Designing a minibinder against the bacterial ferric uptake regulation protein

Target sequence: MIDERMNSDELKRAGLKATLPRLKILRIFEDSDARHLTAEEIYRLLLETGEEVGLATVYRVLTQFEMAGLVRRHHFEGDKAVFELNETGHHDHMVCTACGKVLEFFDEMLEARQRELAANRGFFISDHSLYLYGTCLGMQDVGICSLRDDDAPGASTD

Starting binder: MTEDERILARLFRQTGNAIPSPVLWLIIRDYYRRGDMEEYFRLLDLVEEWERRNREAAARGEPPVQ

This is the structural model for those sequences.
């Protein structure tokens, strides 16, 4: 497997030349357990690996990635911008306003329903973003976060 | 002080003042938020040059530039 070749091809398809800072930052997104990262968190991770990428370069690359469609910027709660890879598979977000946890989801039937509603009005959907704001049931019932990632041990059994 | 300001202040201390002050970063981000991309990239260019000069000074064992 050639991860660097895959990342270089991804940049090329977005219309971006493969530069070392761009490759390093894309690698951070792919390697990180966290799906959503701020520019400062990316910079800290680069410093921890000994990379010589400046914070201004991180801001520039993230802006270029956003303009090219490689990453998506979110302001889930307030003015703090977080970035995630804009992967080929579309996904939507649930945001717990009590604890701040953000979960990603995709439901093919929901997507098909959205397309159907639009088509009935003569509209073609080229893109959308769905944010569901609410409170996880644990926070509603007992004040303890119960929101689980898809791959968490208890997510599929509850 | 926002969470971003705290992170910037920590990074500033961690790098021995090689990063411009946290106030400058807030100003830069404000230009982005307002959509003034020309000034946003111009300020990033200045900071990138300043960061480069500080990395070169550190490699020579010299104090950071101001």
């Amino acid at each position: 497997m050639i991860d660097e070749r895959m990342n270089s091809d991804e940049l090329k398809r977005a219309g971006l030349k493969a530069t070392l800072p761009r490759l390093k930052i894309l690698r951070i997104f792919e390697d990180s357990d966290a799906r959503h990262l701020t520019a400062e968190e990316i910079y800290r991770l680069l410093l921890e690996t000994g990379e010589e990428v400046g914070l201004a370069t991180v801001y520039r690359v993230l802006t270029q990635f956003e303009m090219a469609g490689l990453v998506r910027r979110h302001h889930f709660e307030g003015d703090k911008a977080v970035f995630e890879l804009n992967e080929t598979g579309h996904h939507d977000h649930m945001v717990c306003t009590a604890c701040g946890k953000v979960l990603e989801f995709f439901d093919e039937m929901l997507e098909a329903r959205q397309r159907e509603l639009a088509a009935n009005r003569g509209f073609f959907i080229s893109d959308h973003s769905l944010y569901l704001y609410g409170t996880c049931l644990g926070m509603q019932d007992v004040g303890i976060c119960s929101l689980r990632d898809d791959d968490a041990p208890g997510a599929s059994t509850d | 002080m926002t969470e971003d300001e705290r992170i910037l202040a920590r990074l500033f201390r961690q790098t021995g003042n090689a990063i411009p002050s946290p106030v400058l970063w807030l100003i830069i981000r404000d230009y982005y938020r307002r959509g003034d991309m020309e000034e946003y990239f111009r300020l990033l260019d200045l900071v990138e040059e300043w960061e480069r000069r500080n990395r070169e000074a550190a490699a020579r064992g010299e104090p950071p530039v101001q």

Every structure and every effect on binding described here is a computational prediction, not a measurement.

1. The Ile19→Val variant shows essentially unchanged predicted binding, so the starting design remains the incumbent. Ile19, in the binder's loop between helices 1 and 2, rests against target Tyr43, and the shorter valine finds no steady partner. Helix 1 also loses contacts with target Glu40 and Lys80. These probably contribute little, and one was an unfavorable approach of binder Asp4 to Glu40.

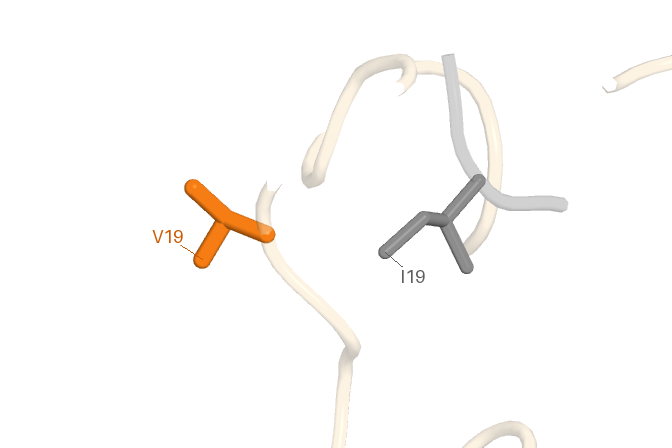
Ile19→Val, with the old binder overlaid on the new pose and no target residue close enough to draw; close-ups show old side chains in gray, new ones in orange and target residues in blue. Only one of the repeated predictions is pictured each time, with dashes for its possible hydrogen bonds; some don't hold up in repeat predictions, and the text doesn't count them.

2. Introduce Leu26→Arg and you get a large improvement in predicted binding. Leu26, on helix 2, had no steady contact, whereas arginine forms a salt bridge with Asp79 in a target loop. Binder Arg29 now pairs with Asp79 too, Pro20 settles against target Tyr43 and Leu55, and the like-charge approach of binder Asp4 to target Glu40 disappears. Supplying positive charge to that aspartate is the likely source of the gain. This design becomes the incumbent.

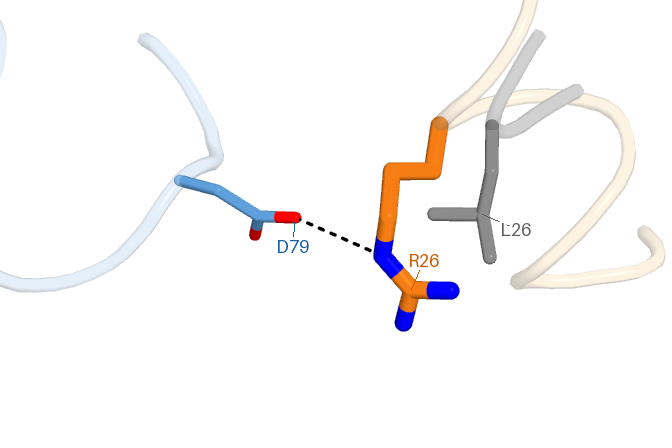
Leu26→Arg, shown with target Asp79.

3. Placed together in the binding region of helix 3, Tyr40→Val and Glu51→Tyr strongly disfavor predicted binding, and the incumbent stays. Tyr40 had packed against target Thr63 and hydrogen-bonded to it, while Glu51 lay against target Gly54 and bonded to the backbone of Leu55 and Ala56. The variant has no reliable pose to inspect. Valine lacks the hydroxyl and tyrosine is a poor stand-in for a carboxylate, so either could be responsible.

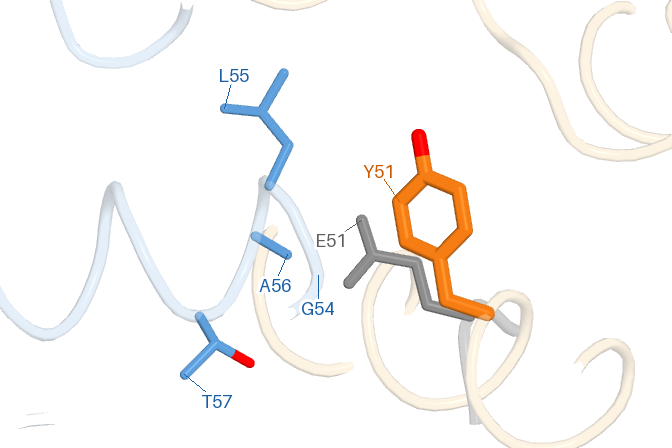
Glu51→Tyr, overlaid on the earlier design's pose, with target Gly54, Leu55, Ala56 and Thr57.

4. With Asp45→Tyr, the binder is predicted to grip the target far worse, and the mutation is dropped. Asp45, on helix 3, formed a salt bridge with target Arg60. The variant cannot be placed with confidence, so the cause is an inference: a large aromatic ring may not fit where a small polar group met the arginine.

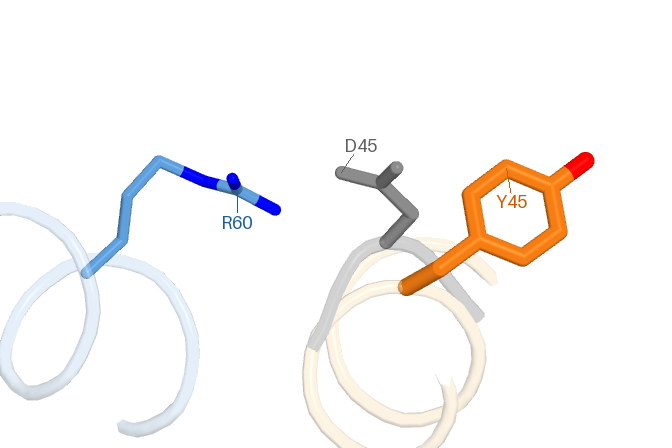
Asp45→Tyr, overlaid on the earlier design's pose, with target Arg60.

5. Predicted affinity after Arg29→Met stands below that of the incumbent, which is kept. From helix 2, Arg29 made salt bridges with target Glu40 and Asp79, and both packed against and hydrogen-bonded to Tyr59. Methionine preserves only the packing, and binder Pro20 loses touch with target Tyr43. A hydrophobic chain apparently cannot make up for the missing polar interactions.

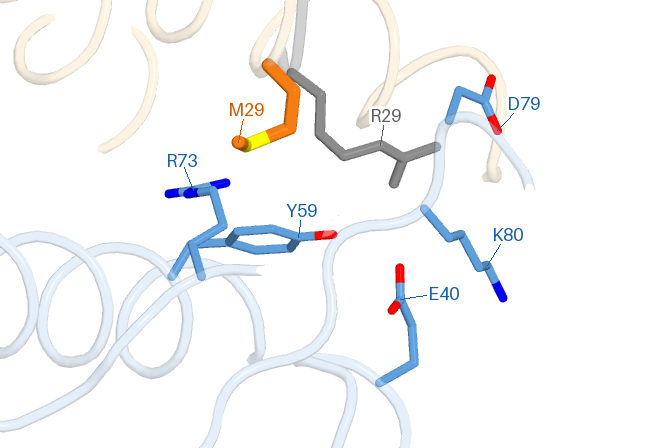
Arg29→Met, shown with target Glu40, Tyr59, Arg73, Asp79 and Lys80.

6. The variant carrying Tyr40→His and Phe41→Tyr shows greatly reduced predicted binding and is set aside. In the incumbent these helix 3 neighbors sit on a target helix, Tyr40 bonding to Thr63 and Phe41 covering Arg60, Thr63 and Met67. No dependable pose emerges for the variant. Histidine may be too short to replace the tyrosine, or the added hydroxyl at 41 may be hard to accommodate; the pair does not tell us which.

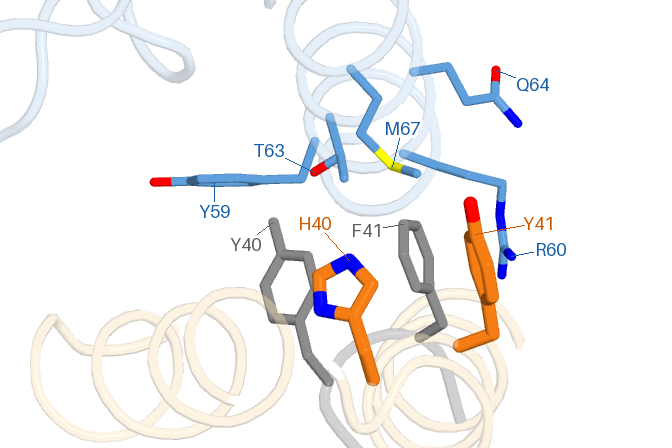
Tyr40→His and Phe41→Tyr, shown with target Tyr59, Arg60, Thr63, Gln64 and Met67.

7. Make Ala18→Ser and Glu48→Met together and the result is a steep decline in predicted binding, leaving the incumbent in place. Ala18, in the loop, only grazed target Tyr43, and serine has no steady contact. On helix 3, methionine packs against target Ala56, Thr57 and Arg60 as Glu48 did, but gives up the hydrogen bond to Thr57 and the salt bridge with Arg60. Losing the carboxylate is the likelier cause, though it is not tested alone.

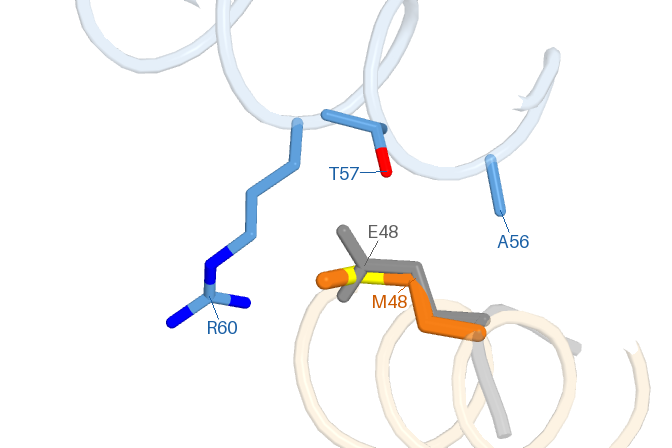
Glu48→Met, shown with target Ala56, Thr57 and Arg60.

8. Within the binding face of helix 2, Arg29→Glu with Arg33→Leu favors predicted binding, and this design becomes the incumbent. Reversing the charge at 29 changes its partners: it leaves target Glu40, Asp79 and Tyr59 for a salt bridge with Arg73, on a strand, and a hydrogen bond and packing with His75. Leu33 also packs against His75, where arginine had no steady contact. Binder Tyr32 trades its packing on target Thr63 for Glu66 and His75. The gain plausibly comes from this new cluster around His75, but cannot be assigned to either mutation alone.

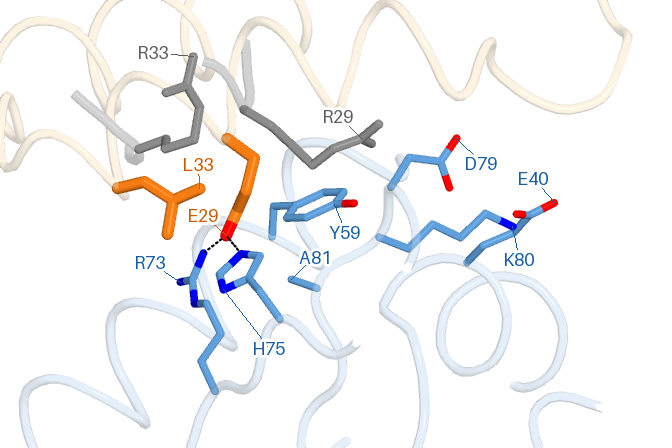
Arg29→Glu and Arg33→Leu, shown with target Glu40, Tyr59, Arg73, His75, Asp79, Lys80 and Ala81.

9. With Glu29→Phe and Leu44→Met, the modelled grip on the target is much weaker, and neither is kept. Phenylalanine cannot reproduce the polar bonds of Glu29 to target Arg73 and His75. On helix 3, a flexible methionine replaces a branched leucine that nestled against target Ala56, Tyr59 and Arg60. The variant's placement is too uncertain to show which change matters more.

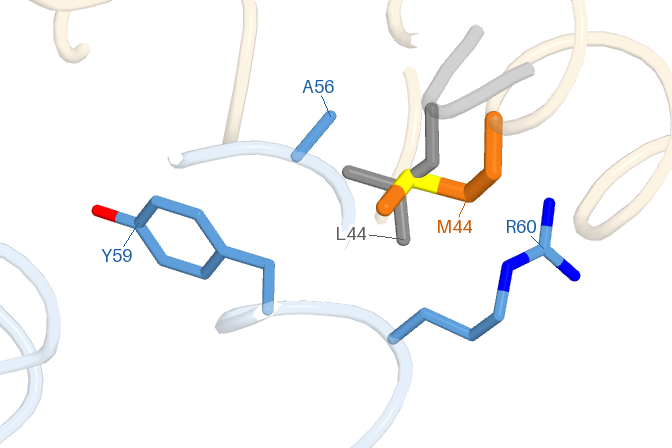
Leu44→Met, shown with target Ala56, Tyr59 and Arg60.

10. Computed affinity after Ile19→Val and Asp45→Ser stands above that of the incumbent, and both mutations are carried forward. Ile19 was only brushing target Glu40 and Arg44, and valine has no steady contact. Ser45 replaces the salt bridge to target Arg60 with a hydrogen bond, while binder Glu48 still supplies a countercharge. Val19 was neutral in design 1, which points tentatively to the serine, but the background differs and the contacts do not explain the gain. Alongside design 4, this suggests that small size and polarity matter more than charge at 45.

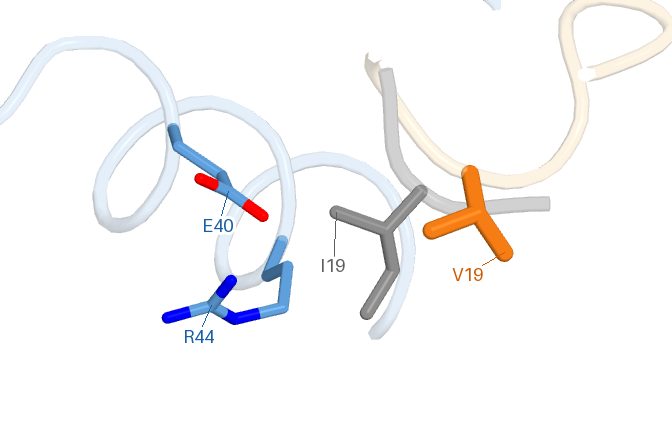
Ile19→Val, shown with target Glu40 and Arg44.

11. The variant with Ile7→Arg and Leu8→Val shows reduced predicted binding and is not kept. Neither helix 1 position has a steady target contact in the incumbent or the variant, so the interface offers no explanation. The binder's own fold may be affected, since valine is a poorer helix former than leucine and arginine replaces a hydrophobic side chain.

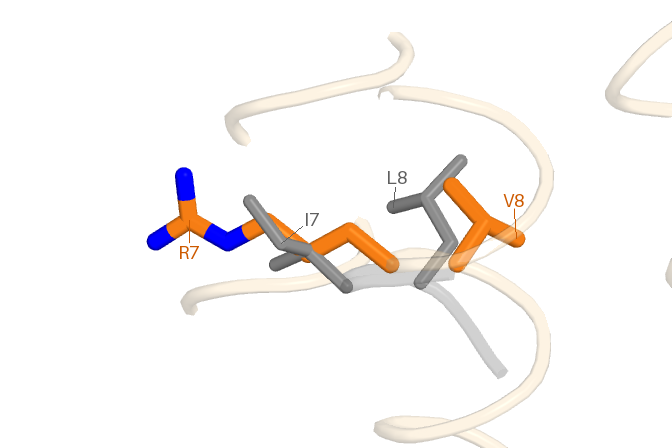
Ile7→Arg and Leu8→Val, with no target residue close enough to draw.

12. Introduce Glu3→Pro and Glu39→Gln and predicted binding declines, so the incumbent holds. These positions, on helices 1 and 3, make no steady contact with the target before or after. Elsewhere, binder Glu29 loses its hydrogen bond to target His75 and picks up packing against Tyr59. That shift may account for the decline, though how the mutations bring it about is unclear.

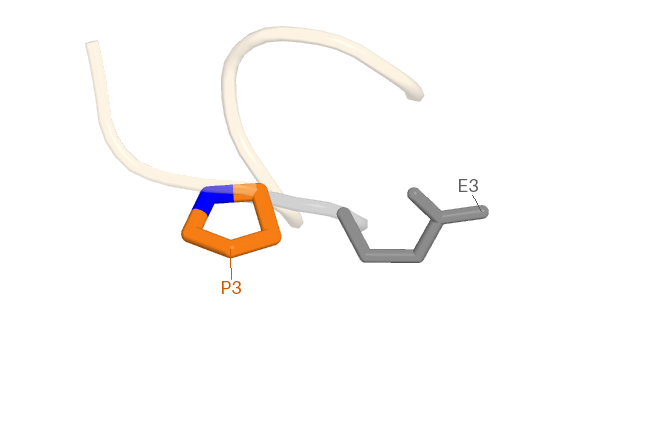
Glu3→Pro, with no target residue close enough to draw.

13. Pro20→Val in the loop, together with Glu48→Leu in the binding region, strongly disfavors predicted binding, and both are discarded. Pro20 only skimmed target Leu55; Val20 has no steady contact, although binder Val19 now reaches Leu55. Leu48 retains just the packing on target Thr57, losing the hydrogen bond to it and the contacts with Ala56 and Arg60. Along helix 3, Phe41 also loses its backbone hydrogen bond to target Arg60, and Glu51 lets go of Gly54 and the Ala56 backbone. As in design 7, a hydrophobic residue at 48 is the main suspect, though removing the proline could contribute.

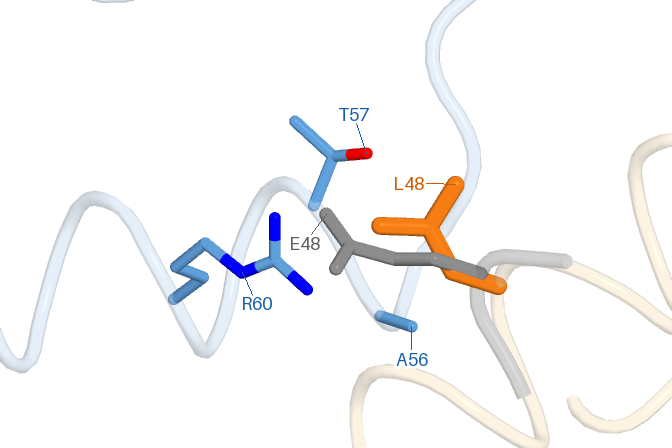
Glu48→Leu, shown with target Ala56, Thr57 and Arg60.

14. With Val23→Ala, the binder is expected to grip the target about as well as before, and the incumbent is unchanged. Neither side chain at this helix 2 position makes a steady target contact, which probably explains why trimming it matters so little.

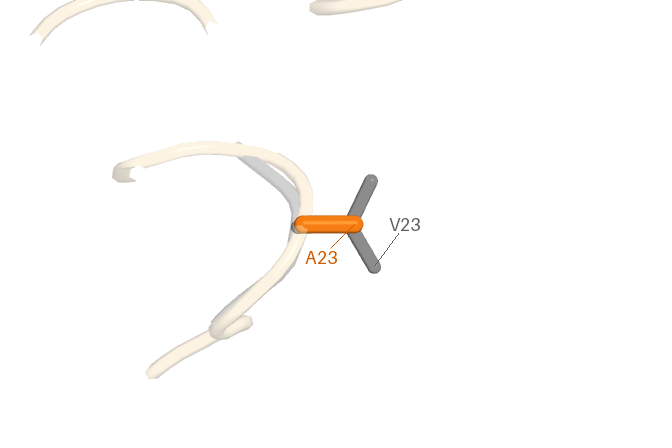
Val23→Ala, with no target residue close enough to draw.

15. Predicted affinity after Phe41→Met and Glu51→Asn falls far below that of the incumbent, which stays. Met41 keeps the backbone hydrogen bond to target Arg60 and the packing on Arg60 and Thr63, but misses Met67. Asn51, shorter and uncharged, loses everything Glu51 did at target Gly54, Leu55 and Ala56. Exposed backbone amides at the start of a helix are natural partners for a carboxylate, so this may be the larger loss, but the two effects are not separated.

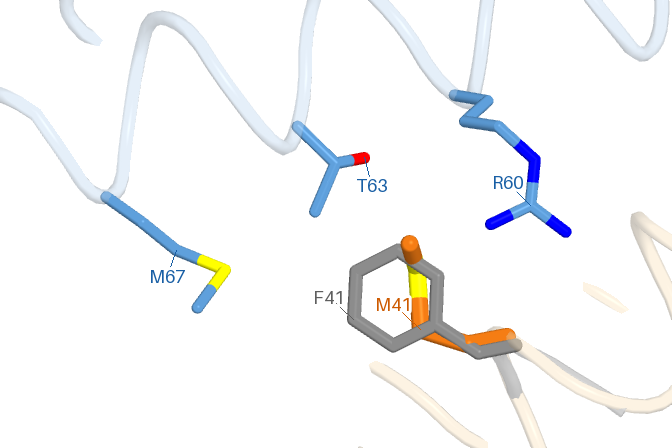
Phe41→Met, shown with target Arg60, Thr63 and Met67.

16. The variant combining Arg26→Met and Glu29→Ser shows sharply reduced predicted binding and is dropped. Arg26 had been packing against target Asp79, and methionine makes no steady contact. Serine only grazes target Tyr59 and Arg73, without the glutamate's salt bridge to Arg73 or its hold on His75. Helix 2 seems to need length and charge to engage this surface, though the share of each position is unknown.

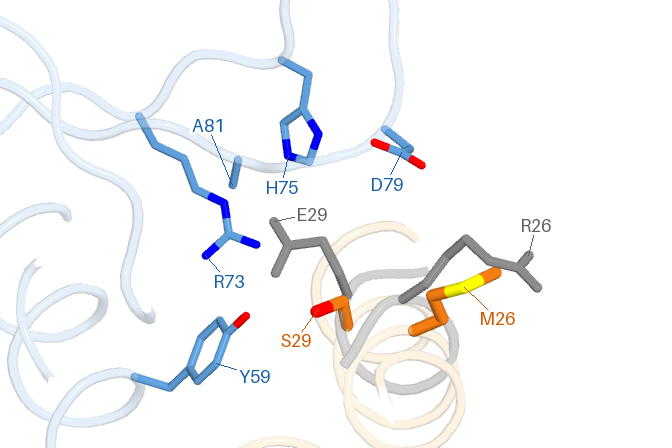
Arg26→Met and Glu29→Ser, shown with target Tyr59, Arg73, His75, Asp79 and Ala81.

17. Substitute Asp30→Ser and there is no real shift in predicted binding, so the incumbent keeps its aspartate. Asp30, on helix 2, lies close to the like charge of target Asp79, and serine removes that approach without adding a steady contact. The repulsion is presumably mild, perhaps tempered by binder Arg26 nearby.

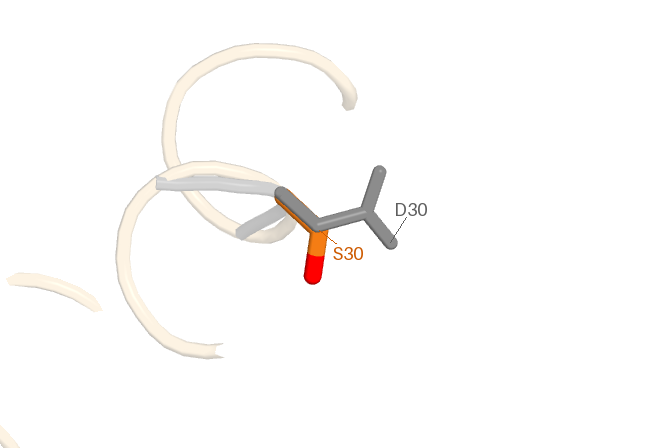
Asp30→Ser, with no target residue close enough to draw.

18. In the binding region, Leu33→Lys with Tyr40→Lys heavily disfavors predicted binding, and neither is adopted. Leu33 was packed against target His75 and Asp79, while Tyr40 hydrogen-bonded to Thr63 and Arg73 and packed against Thr63. The variant yields no trustworthy pose. The lysines may be unwelcome near the positive charge of target Arg73, and they replace side chains better suited to packing.

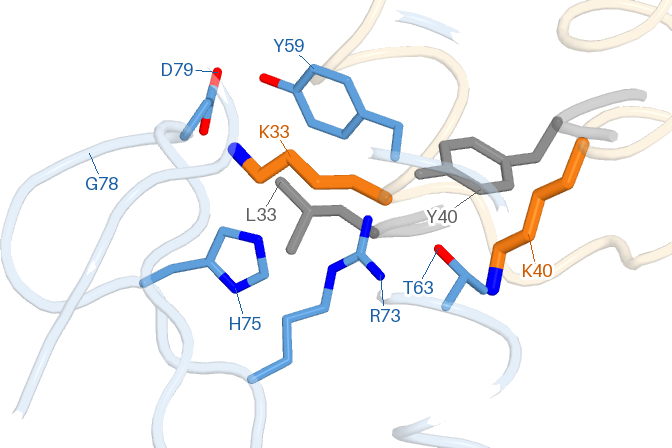
Leu33→Lys and Tyr40→Lys, overlaid on the earlier design's pose, with target Tyr59, Thr63, Arg73, His75, Gly78 and Asp79.

19. With Tyr32→Phe and Glu48→Ala, the predicted grip is weaker, and the incumbent stands. On helix 2, Phe32 still packs against target Glu66 and Arg73, but exchanges His75 for Thr63 and has no hydroxyl to bond to Glu66. Ala48 is only in glancing contact with target Ala56 and Thr57, and the salt bridge to Arg60 is gone. Both mutations remove polar interactions, so either could explain the decline.

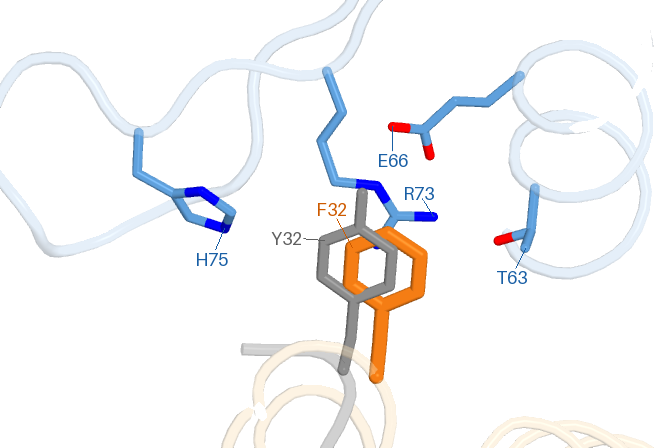
Tyr32→Phe, shown with target Thr63, Glu66, Arg73 and His75.

The best design overall is design 10, which carries Ile19→Val, Leu26→Arg, Arg29→Glu, Arg33→Leu and Asp45→Ser. It has a confidently modelled interface and is predicted to bind far better than the starting binder.

Final binder: MTEDERILARLFRQTGNAVPSPVLWRIIEDYYLRGDMEEYFRLLSLVEEWERRNREAAARGEPPVQ

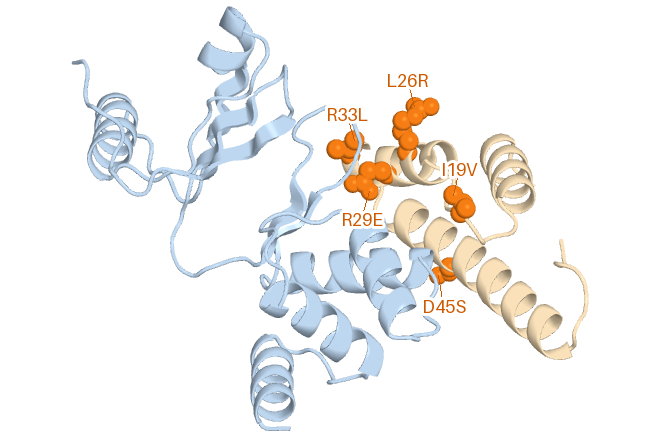
The whole final complex, with the target in pale blue, the binder in pale orange and the side chains that differ from the start as orange spheres.

The predictions favor a binder that holds this target through helices 2 and 3, combining hydrophobic packing with well-placed polar groups. On helix 2 they favor arginine at 26 beside target Asp79, the clearest single gain, and glutamate at 29 with leucine at 33 to engage target Arg73 and His75. Tyr32 adds a ring for packing and a hydroxyl for target Glu66. Trp25 covers target Leu55, Ala56 and Tyr59, although it was never varied.

On helix 3 they favor tyrosine at 40 to bond with target Thr63 and Arg73, phenylalanine at 41 to reach Met67, and leucine at 44 against Tyr59 and Arg60, with the untested Val47 resting on Ala56. Position 45 suits a small polar residue facing target Arg60. Glutamate is preferred at 48, for target Thr57 and Arg60, and at 51, for the backbone of Leu55 and Ala56. Every design that replaced Tyr40, Phe41, Glu48 or Glu51 fared worse, though always with a second mutation present.

The predictions argue against a bulky ring at 45, uncharged replacements at 29, 48 or 51, and lysines at 33 and 40 together. Modest changes at 19, 23 and 30 are tolerated, but the designs altering 7 with 8, and 3 with 39, show that a position without target contacts is not necessarily free to change.